Biochemist: The target is the phage tail assembly protein from Helicobacter pullorum, possibly just one domain of it, and the binder is an antibody Fv. I prefix heavy-chain residues H: and light-chain residues L:, numbering each chain sequentially as shown.
Target sequence: MKKEFNINGKKITMRVPLVRDLKAVGNISNAIDQEIVLIANLTGLHKDEIEELEIKDYTPLQKELKGFLE
Starting design, both chains: VH: QVQLLESGAELARPGASVKLSCKASGYTFTGYSIQWVRQRPGQGLEWIGAIFIKVGYTRYSQKFKGKATLTADTSSSTASMQLSSLASEDSAVYYCARSRLVMDYWGQGTSVTVSS VL: DIQMTQSPSSLSASLGGKVTITCKANQDVKNAVAWYQHKPGKGPRLLIYYASNLQSGISSRFSGSGSGRDYSFSISNLEPEDAATYYCLQDLVLSSTFGGGTKLEIK

Structure prediction before any mutation:
Amino acid sequence: MKKEFNINGKKITMRVPLVRDLKAVGNISNAIDQEIVLIANLTGLHKDEIEELEIKDYTPLQKELKGFLE
Amino acid sequence: QVQLLESGAELARPGASVKLSCKASGYTFTGYSIQWVRQRPGQGLEWIGAIFIKVGYTRYSQKFKGKATLTADTSSSTASMQLSSLASEDSAVYYCARSRLVMDYWGQGTSVTVSS
Amino acid sequence: DIQMTQSPSSLSASLGGKVTITCKANQDVKNAVAWYQHKPGKGPRLLIYYASNLQSGISSRFSGSGSGRDYSFSISNLEPEDAATYYCLQDLVLSSTFGGGTKLEIK
């Protein structure tokens, strides 16, 4: 159930989160930082790479993460 | 047709606990989170927390940690919120809503009155 | 914590007019912003999600825009039924925050 994305010709794979992935970010108090770190852990991208994504590339990752949880 | 039916009005004394329920119908219960929101008299909406039913995970706003406990029963398609150590500040209307990308359907609200 | 500063807190407008309400986040919320209508005795109603998407079944008189920290919501051709309190919501994956609300009266 992992999902693949194409961002500027680069293949990015997001794996299905486990409960331990959610717990690993549970102590991050800033909600956007928490989300970015969670996406980084699931994709293998560095936090800095995710912070610099254009909205057109960030939103699909966010929506997919919501879909895994919901 | 999607429905979220919330439990009836509650009257409680300070220090007591109440458990509010939200029964879902018309959709696949485990395919959405259930989120809880309150409105105190004369105040705006406040987000309390969410239960992500598929994965069994809960999140709370900082203000409501230790006050609210969210659970869900998939066999009855019912989400519940327990409010503990009630105080007058907890008197409010409490809403449940389902969410998959956004809270798109809401219950009618449950009134909780805490009186000394 | 993400904060959403909504303004104005109240306004009054004439039938057939147009109003605009704003929300400013204390940091970039990645367009994860929704707008809700709330009338006494009813649950809130979703109007706009992801900053600019109109919810199914909602009149195109409602619109949203914005990015980063700054978001706007507008109602055109005001009708009597638009009298309500309106809220923005930042709607990130693991937490949400409402703005303070805007009470709209129609004269």
Every structure and every binding effect discussed here comes from computation; none was measured. The first mutant carries glutamate in place of L:Leu92, in CDR-L3. What happens?

Structural biologist: Computed binding goes down sharply, so the starting design remains the running best. L:Leu92 packs against target Ala31 and Ile32, a nonpolar patch. In the mutant, the model cannot place the glutamate side chain with any confidence. A likely reason is that a charged group is poorly suited to a spot where the target offers mostly greasy surface.

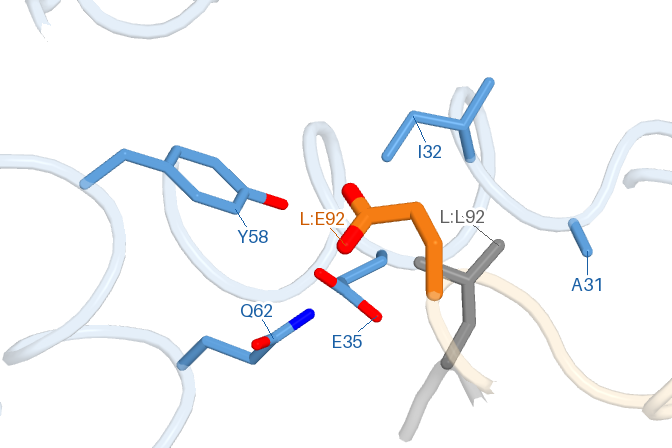
Close-up of glutamate in place of L:Leu92, laid onto the earlier design's pose, with the old side chain gray, the new one orange and the target's Ala31, Ile32, Glu35, Tyr58 and Gln62 blue. Each close-up shows one of several predicted models, with close polar atoms joined by dashes; a bond that most other predictions lack is treated as absent in the text.

Biochemist: Next, in CDR-L1, tyrosine in place of L:Lys30. That trades a flexible, positively charged chain for an aromatic ring.

Structural biologist: Computed binding goes up, and this mutant becomes the running best. L:Lys30 lies against target Ile55 and Tyr58. L:Tyr30 keeps both neighbors and adds target Ile32 and Ile36. The aromatic ring probably suits this largely nonpolar surface better than a lysine, whose charge finds no partner among these contacts.

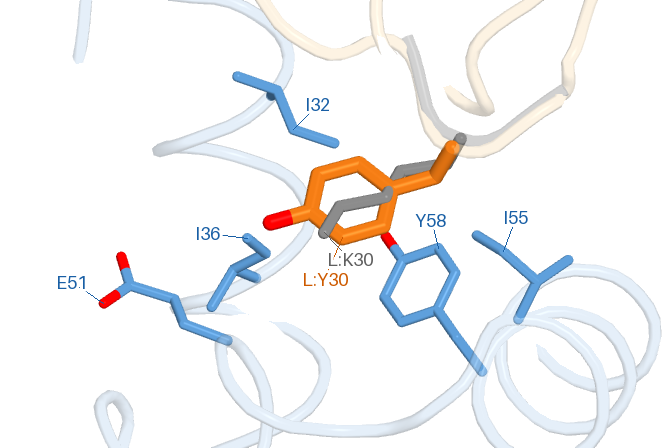
Close-up of tyrosine in place of L:Lys30, with the target's Ile32, Ile36, Glu51, Ile55 and Tyr58.

Biochemist: Two positions earlier in the same loop, the mutation is leucine in place of L:Asp28. A charge goes and a nonpolar side chain arrives.

Structural biologist: Down, in computed binding, so L:Asp28 stays. The contacts don't account for it: both the aspartate and the leucine only graze target Ile32, and no other contact is seen to change. Being near a nonpolar residue is evidently not enough to make a nonpolar side chain pay off.

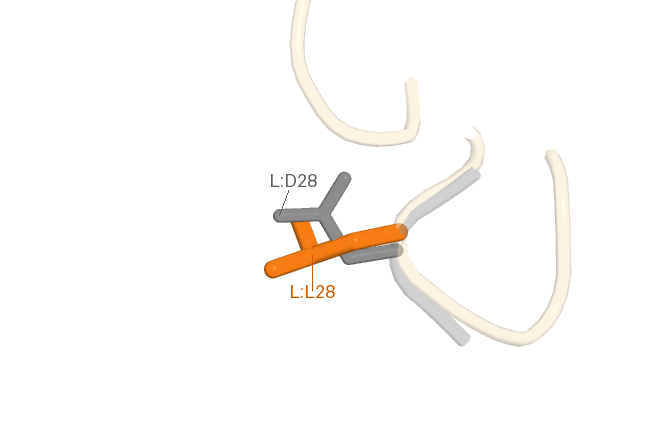
Close-up of leucine in place of L:Asp28, where no target residue is close enough to be drawn.

Biochemist: Over to the heavy chain, in CDR-H3: isoleucine in place of H:Arg100.

Structural biologist: This one costs a great deal of computed binding, and the running best is unchanged. The direct contact is marginal before and after, since both side chains just reach target Glu70. Elsewhere, L:Tyr50 loses its hydrogen bond to target Lys66, and L:Leu92 no longer packs on target Glu35. Losing a positive charge near the acidic Glu70 may contribute, but so slight a contact leaves the size of the drop largely unexplained.

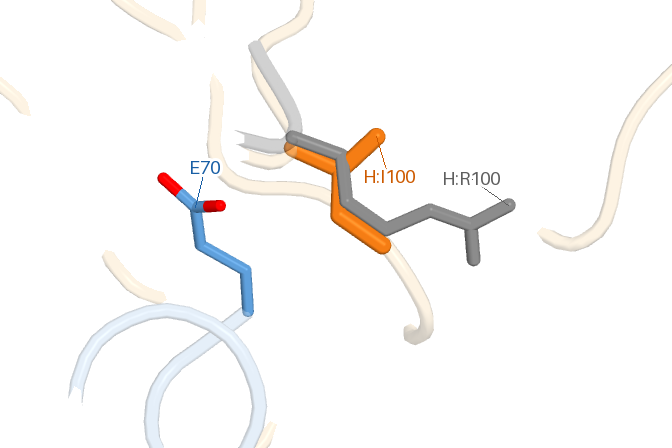
Close-up of isoleucine in place of H:Arg100, with the target's Glu70.

Biochemist: Back to CDR-L3, with proline in place of L:Val93. Both side chains are nonpolar.

Structural biologist: Computed binding falls steeply, and the valine is kept. L:Val93 does two jobs: its backbone hydrogen-bonds to target Glu35, while its side chain packs among target Glu35, Gln62, Leu65 and Lys66. The proline has no reliable modelled position. Proline's rigid ring constrains the backbone, which plausibly disturbs a residue that relies on its backbone as well as its side chain.

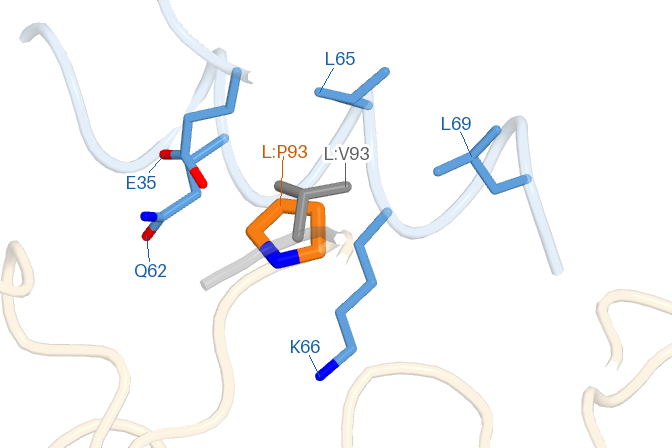
Close-up of proline in place of L:Val93, with the target's Glu35, Gln62, Leu65, Lys66 and Leu69.

Biochemist: In CDR-H2, serine in place of H:Lys54. It is shorter and uncharged, though still able to hydrogen-bond.

Structural biologist: The mutant is predicted to bind less well, so H:Lys54 remains. The lysine side chain hydrogen-bonds to the backbone of target Gly67, Phe68 and Glu70, and also packs on Glu70. Serine manages only a hydrogen bond to the backbone of target Leu69, and H:Ser33 loses its own hydrogen bond to Glu70. Serine is probably too short to replace what the long, charged lysine does at this end of the target.

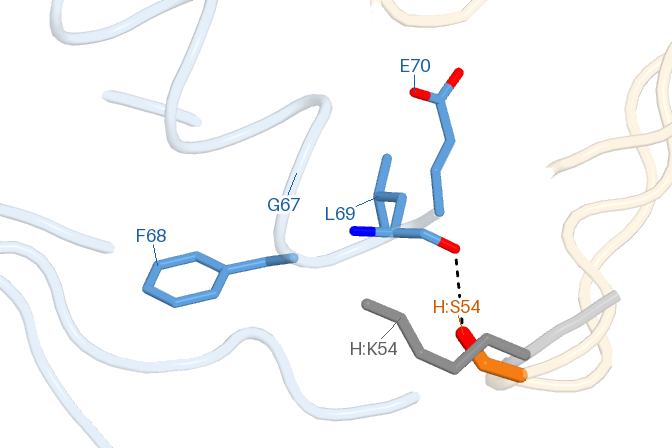
Close-up of serine in place of H:Lys54, with the target's Gly67, Phe68, Leu69 and Glu70.

Biochemist: Position 93 of the light chain again, this time isoleucine in place of L:Val93. It is a much gentler mutation than proline, adding a single carbon.

Structural biologist: Even so, computed binding goes down, though less severely than with proline. Isoleucine keeps every direct contact of the valine, including the backbone hydrogen bond to target Glu35. The losses are next door: L:Tyr50 gives up its hydrogen bonds to target Gln62 and Lys66, and L:Leu92 its packing on Glu35. Perhaps the extra bulk slightly shifts the neighbors. The valine stays in the running best.

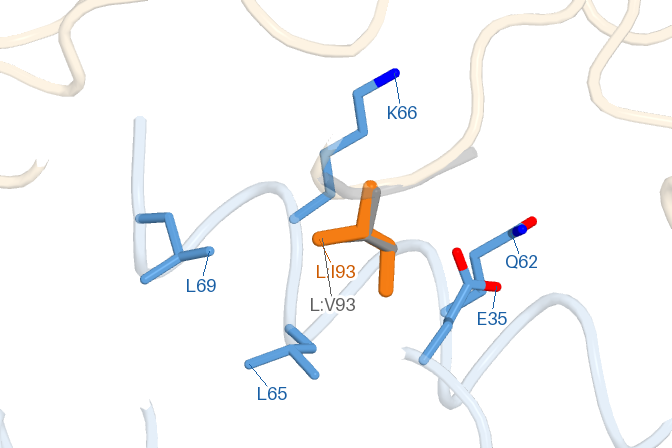
Close-up of isoleucine in place of L:Val93, with the target's Glu35, Gln62, Leu65, Lys66 and Leu69.

Biochemist: In CDR-H1, tryptophan in place of H:Tyr32, one aromatic residue for a larger one.

Structural biologist: Computed binding drops, and the tyrosine is retained. Either side chain makes only fleeting contact with target Glu70, and nothing else is seen to change, so the contacts offer no explanation. All one can say is that a bigger aromatic group gains no new grip on the target here.

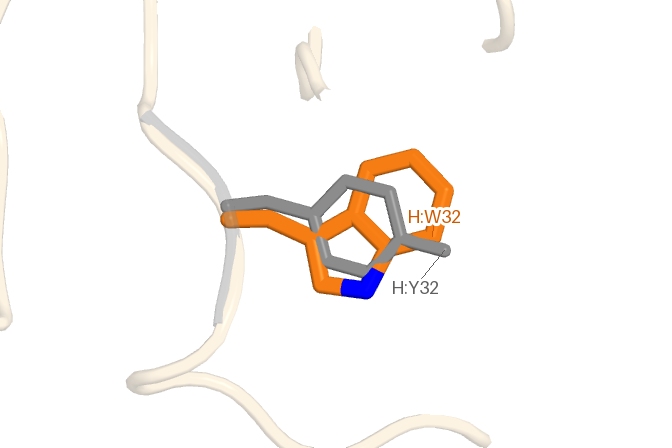
Close-up of tryptophan in place of H:Tyr32, where no target residue is close enough to be drawn.

Biochemist: At the far end of CDR-L3, isoleucine in place of L:Leu94. The two side chains have the same atoms, branched differently.

Structural biologist: A large fall in computed binding, so the leucine stays. Both residues pack on target Gln34, and no contact is lost. Size and polarity barely differ, which leaves side-chain shape as the obvious suspect, but the contacts themselves don't show why the penalty is so big.

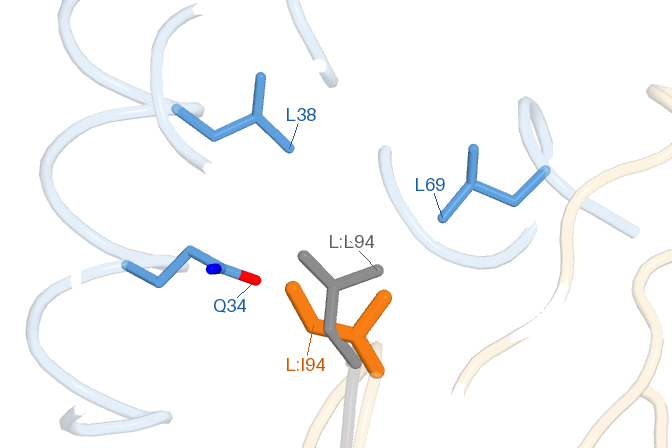
Close-up of isoleucine in place of L:Leu94, with the target's Gln34, Leu38 and Leu69.

Biochemist: Now CDR-L2, where alanine in place of L:Tyr50 removes nearly the whole side chain.

Structural biologist: Computed binding goes down heavily, and the running best keeps its tyrosine. L:Tyr50 packs on target Thr59, Gln62 and Lys63 and hydrogen-bonds to Gln62 and Lys66. Alanine holds onto none of this, and a salt bridge between L:Asp91 and target Lys66 disappears too. The natural inference is that alanine is too small to reach the target and has no polar group to offer it.

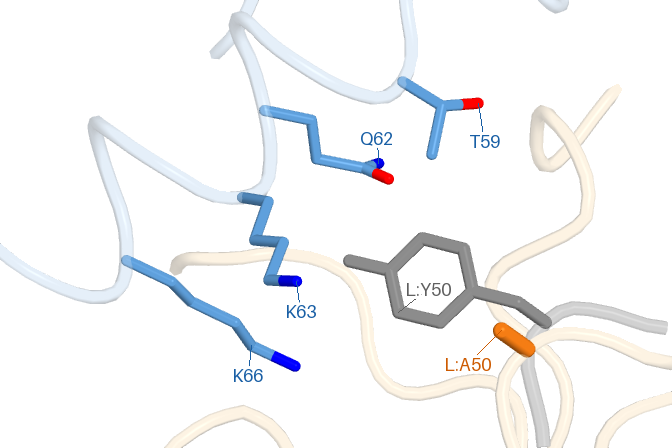
Close-up of alanine in place of L:Tyr50, with the target's Thr59, Gln62, Lys63 and Lys66.

Biochemist: Then the reverse kind of change in CDR-L1: leucine in place of L:Ala32, small to large.

Structural biologist: It is another severe loss in computed binding, and the alanine remains. L:Ala32 only just touches target Gln62, whereas the leucine packs on it properly. Yet L:Tyr50 loses its hydrogen bond to target Lys66, and so does the backbone of L:Asp91. The added bulk may crowd these neighbors, costing more than the new contact returns.

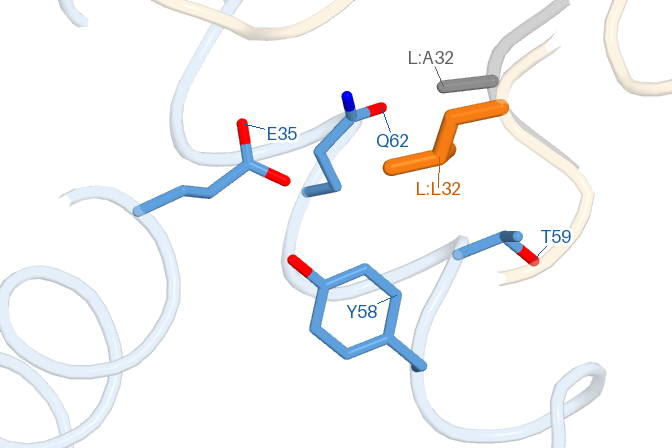
Close-up of leucine in place of L:Ala32, with the target's Glu35, Tyr58, Thr59 and Gln62.

Biochemist: L:Leu92 returns, now with tyrosine in its place. Unlike glutamate, it is uncharged and aromatic.

Structural biologist: Computed binding again goes down by a wide margin. In the running best, L:Leu92 packs on target Ala31, Ile32 and Glu35; the tyrosine, like the glutamate before it, cannot be positioned with confidence. Tyrosine is larger than leucine and carries a polar hydroxyl, so this site seems to favor a compact, wholly nonpolar side chain. Leucine stays.

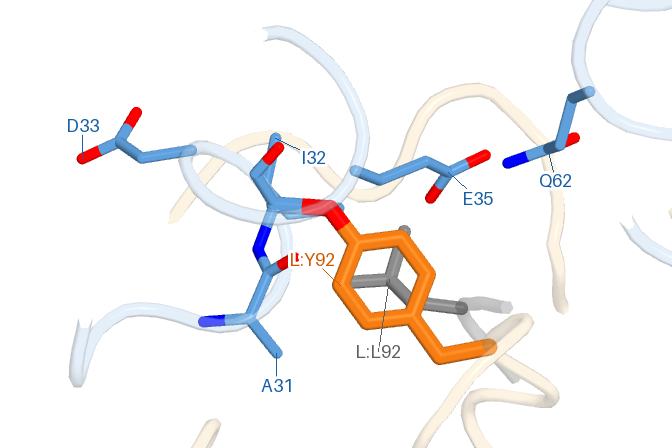
Close-up of tyrosine in place of L:Leu92, with the target's Ala31, Ile32, Asp33, Glu35 and Gln62.

Biochemist: In CDR-L2, aspartate in place of L:Asn53. The size is nearly the same, but a negative charge appears.

Structural biologist: Computed binding goes up, and this mutant is the new running best, now carrying L:Tyr30 and L:Asp53. The contacts don't say why. Neither asparagine nor aspartate holds a steady contact with the target, and the model even loses the L:Tyr50 hydrogen bond to target Lys66 and the L:Leu92 packing on Glu35. The gain is best taken as an unexplained prediction.

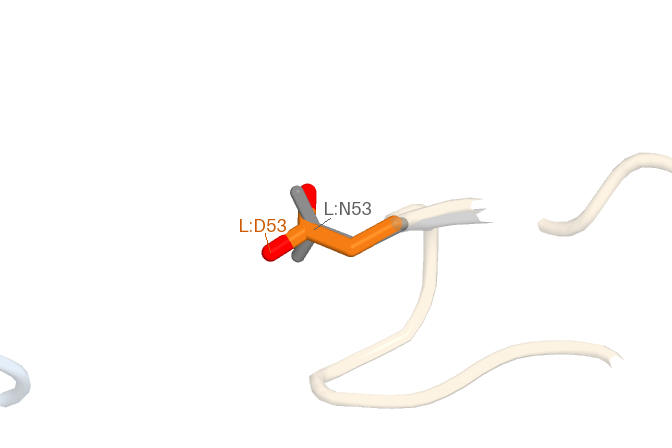
Close-up of aspartate in place of L:Asn53, where no target residue is close enough to be drawn.

Biochemist: Now the opposite swap in CDR-L3: asparagine in place of L:Asp91, which takes a negative charge away.

Structural biologist: Up once more in computed binding, and the mutation joins the running best. L:Asp91 has a salt bridge to target Lys66 as well as a backbone hydrogen bond to it. Asparagine gives up the salt bridge but keeps the backbone bond, and L:Tyr50 regains its hydrogen bond to Lys66. One reading is that Lys66 is served well enough by these uncharged partners.

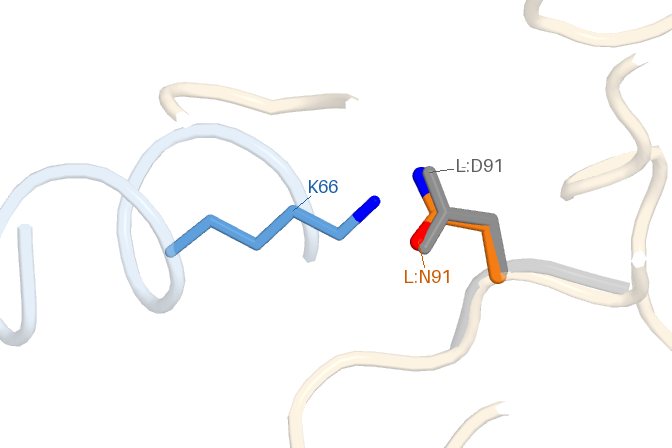
Close-up of asparagine in place of L:Asp91, with the target's Lys66.

Biochemist: And glutamine in place of L:Leu94, a polar side chain facing target Gln34?

Structural biologist: Computed binding goes down sharply, so the leucine is kept. The packing on target Gln34 is exchanged for a hydrogen bond to the same residue. That bond evidently doesn't make up for the lost leucine, perhaps because a polar side chain gives up nonpolar packing.

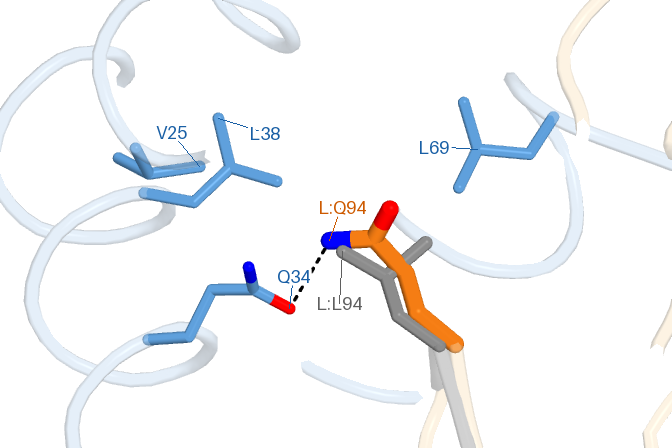
Close-up of glutamine in place of L:Leu94, with the target's Val25, Gln34, Leu38 and Leu69.

Biochemist: Which design stands as the overall best?

Structural biologist: The one with three light-chain mutations: L:Tyr30, L:Asp53 and L:Asn91. Its computed binding is far above that of the starting design, and its interface is modelled with confidence.
Final design, both chains: VH: QVQLLESGAELARPGASVKLSCKASGYTFTGYSIQWVRQRPGQGLEWIGAIFIKVGYTRYSQKFKGKATLTADTSSSTASMQLSSLASEDSAVYYCARSRLVMDYWGQGTSVTVSS VL: DIQMTQSPSSLSASLGGKVTITCKANQDVYNAVAWYQHKPGKGPRLLIYYASDLQSGISSRFSGSGSGRDYSFSISNLEPEDAATYYCLQNLVLSSTFGGGTKLEIK

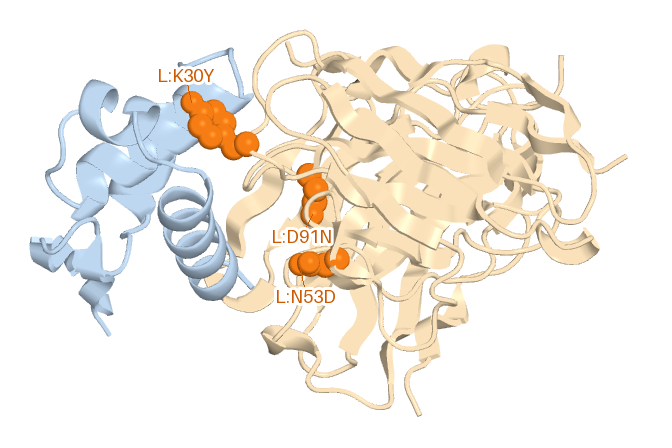
The whole final complex, with the target pale blue, the binder pale orange and the side chains that differ from the start shown as orange spheres.

Biochemist: So what does this target want from a binder?

Structural biologist: The predictions favor a light chain that covers the nonpolar patch around target Ile32, Ile36 and Ile55, and a heavy chain that holds the C-terminal end, from Lys66 to Glu70. On the light chain, position 30 does better with an aromatic tyrosine than with lysine. Position 92 calls for leucine, with both charge and a larger aromatic ring disfavored. Position 93 prefers valine to proline or isoleucine, and position 94 prefers leucine to isoleucine or glutamine, though the isoleucine result there is unexplained. L:Tyr50 should keep its ring and hydroxyl, because alanine loses all its contacts, and L:Ala32 beside it should stay small. At position 91, asparagine is favored over aspartate.

On the heavy chain, position 54 wants a long, positively charged lysine that can reach the target's backbone. H:Arg100 is also worth keeping, for reasons less clear. H:Phe52 and H:Leu101 make modelled contacts as well, but no mutation tests them.

What to avoid is extra bulk beside L:Tyr50, charge against the nonpolar patch, and the assumption that more contact means stronger predicted binding. L:Leu32 gains packing and still loses, while L:Asp53 gains with no steady contact at all.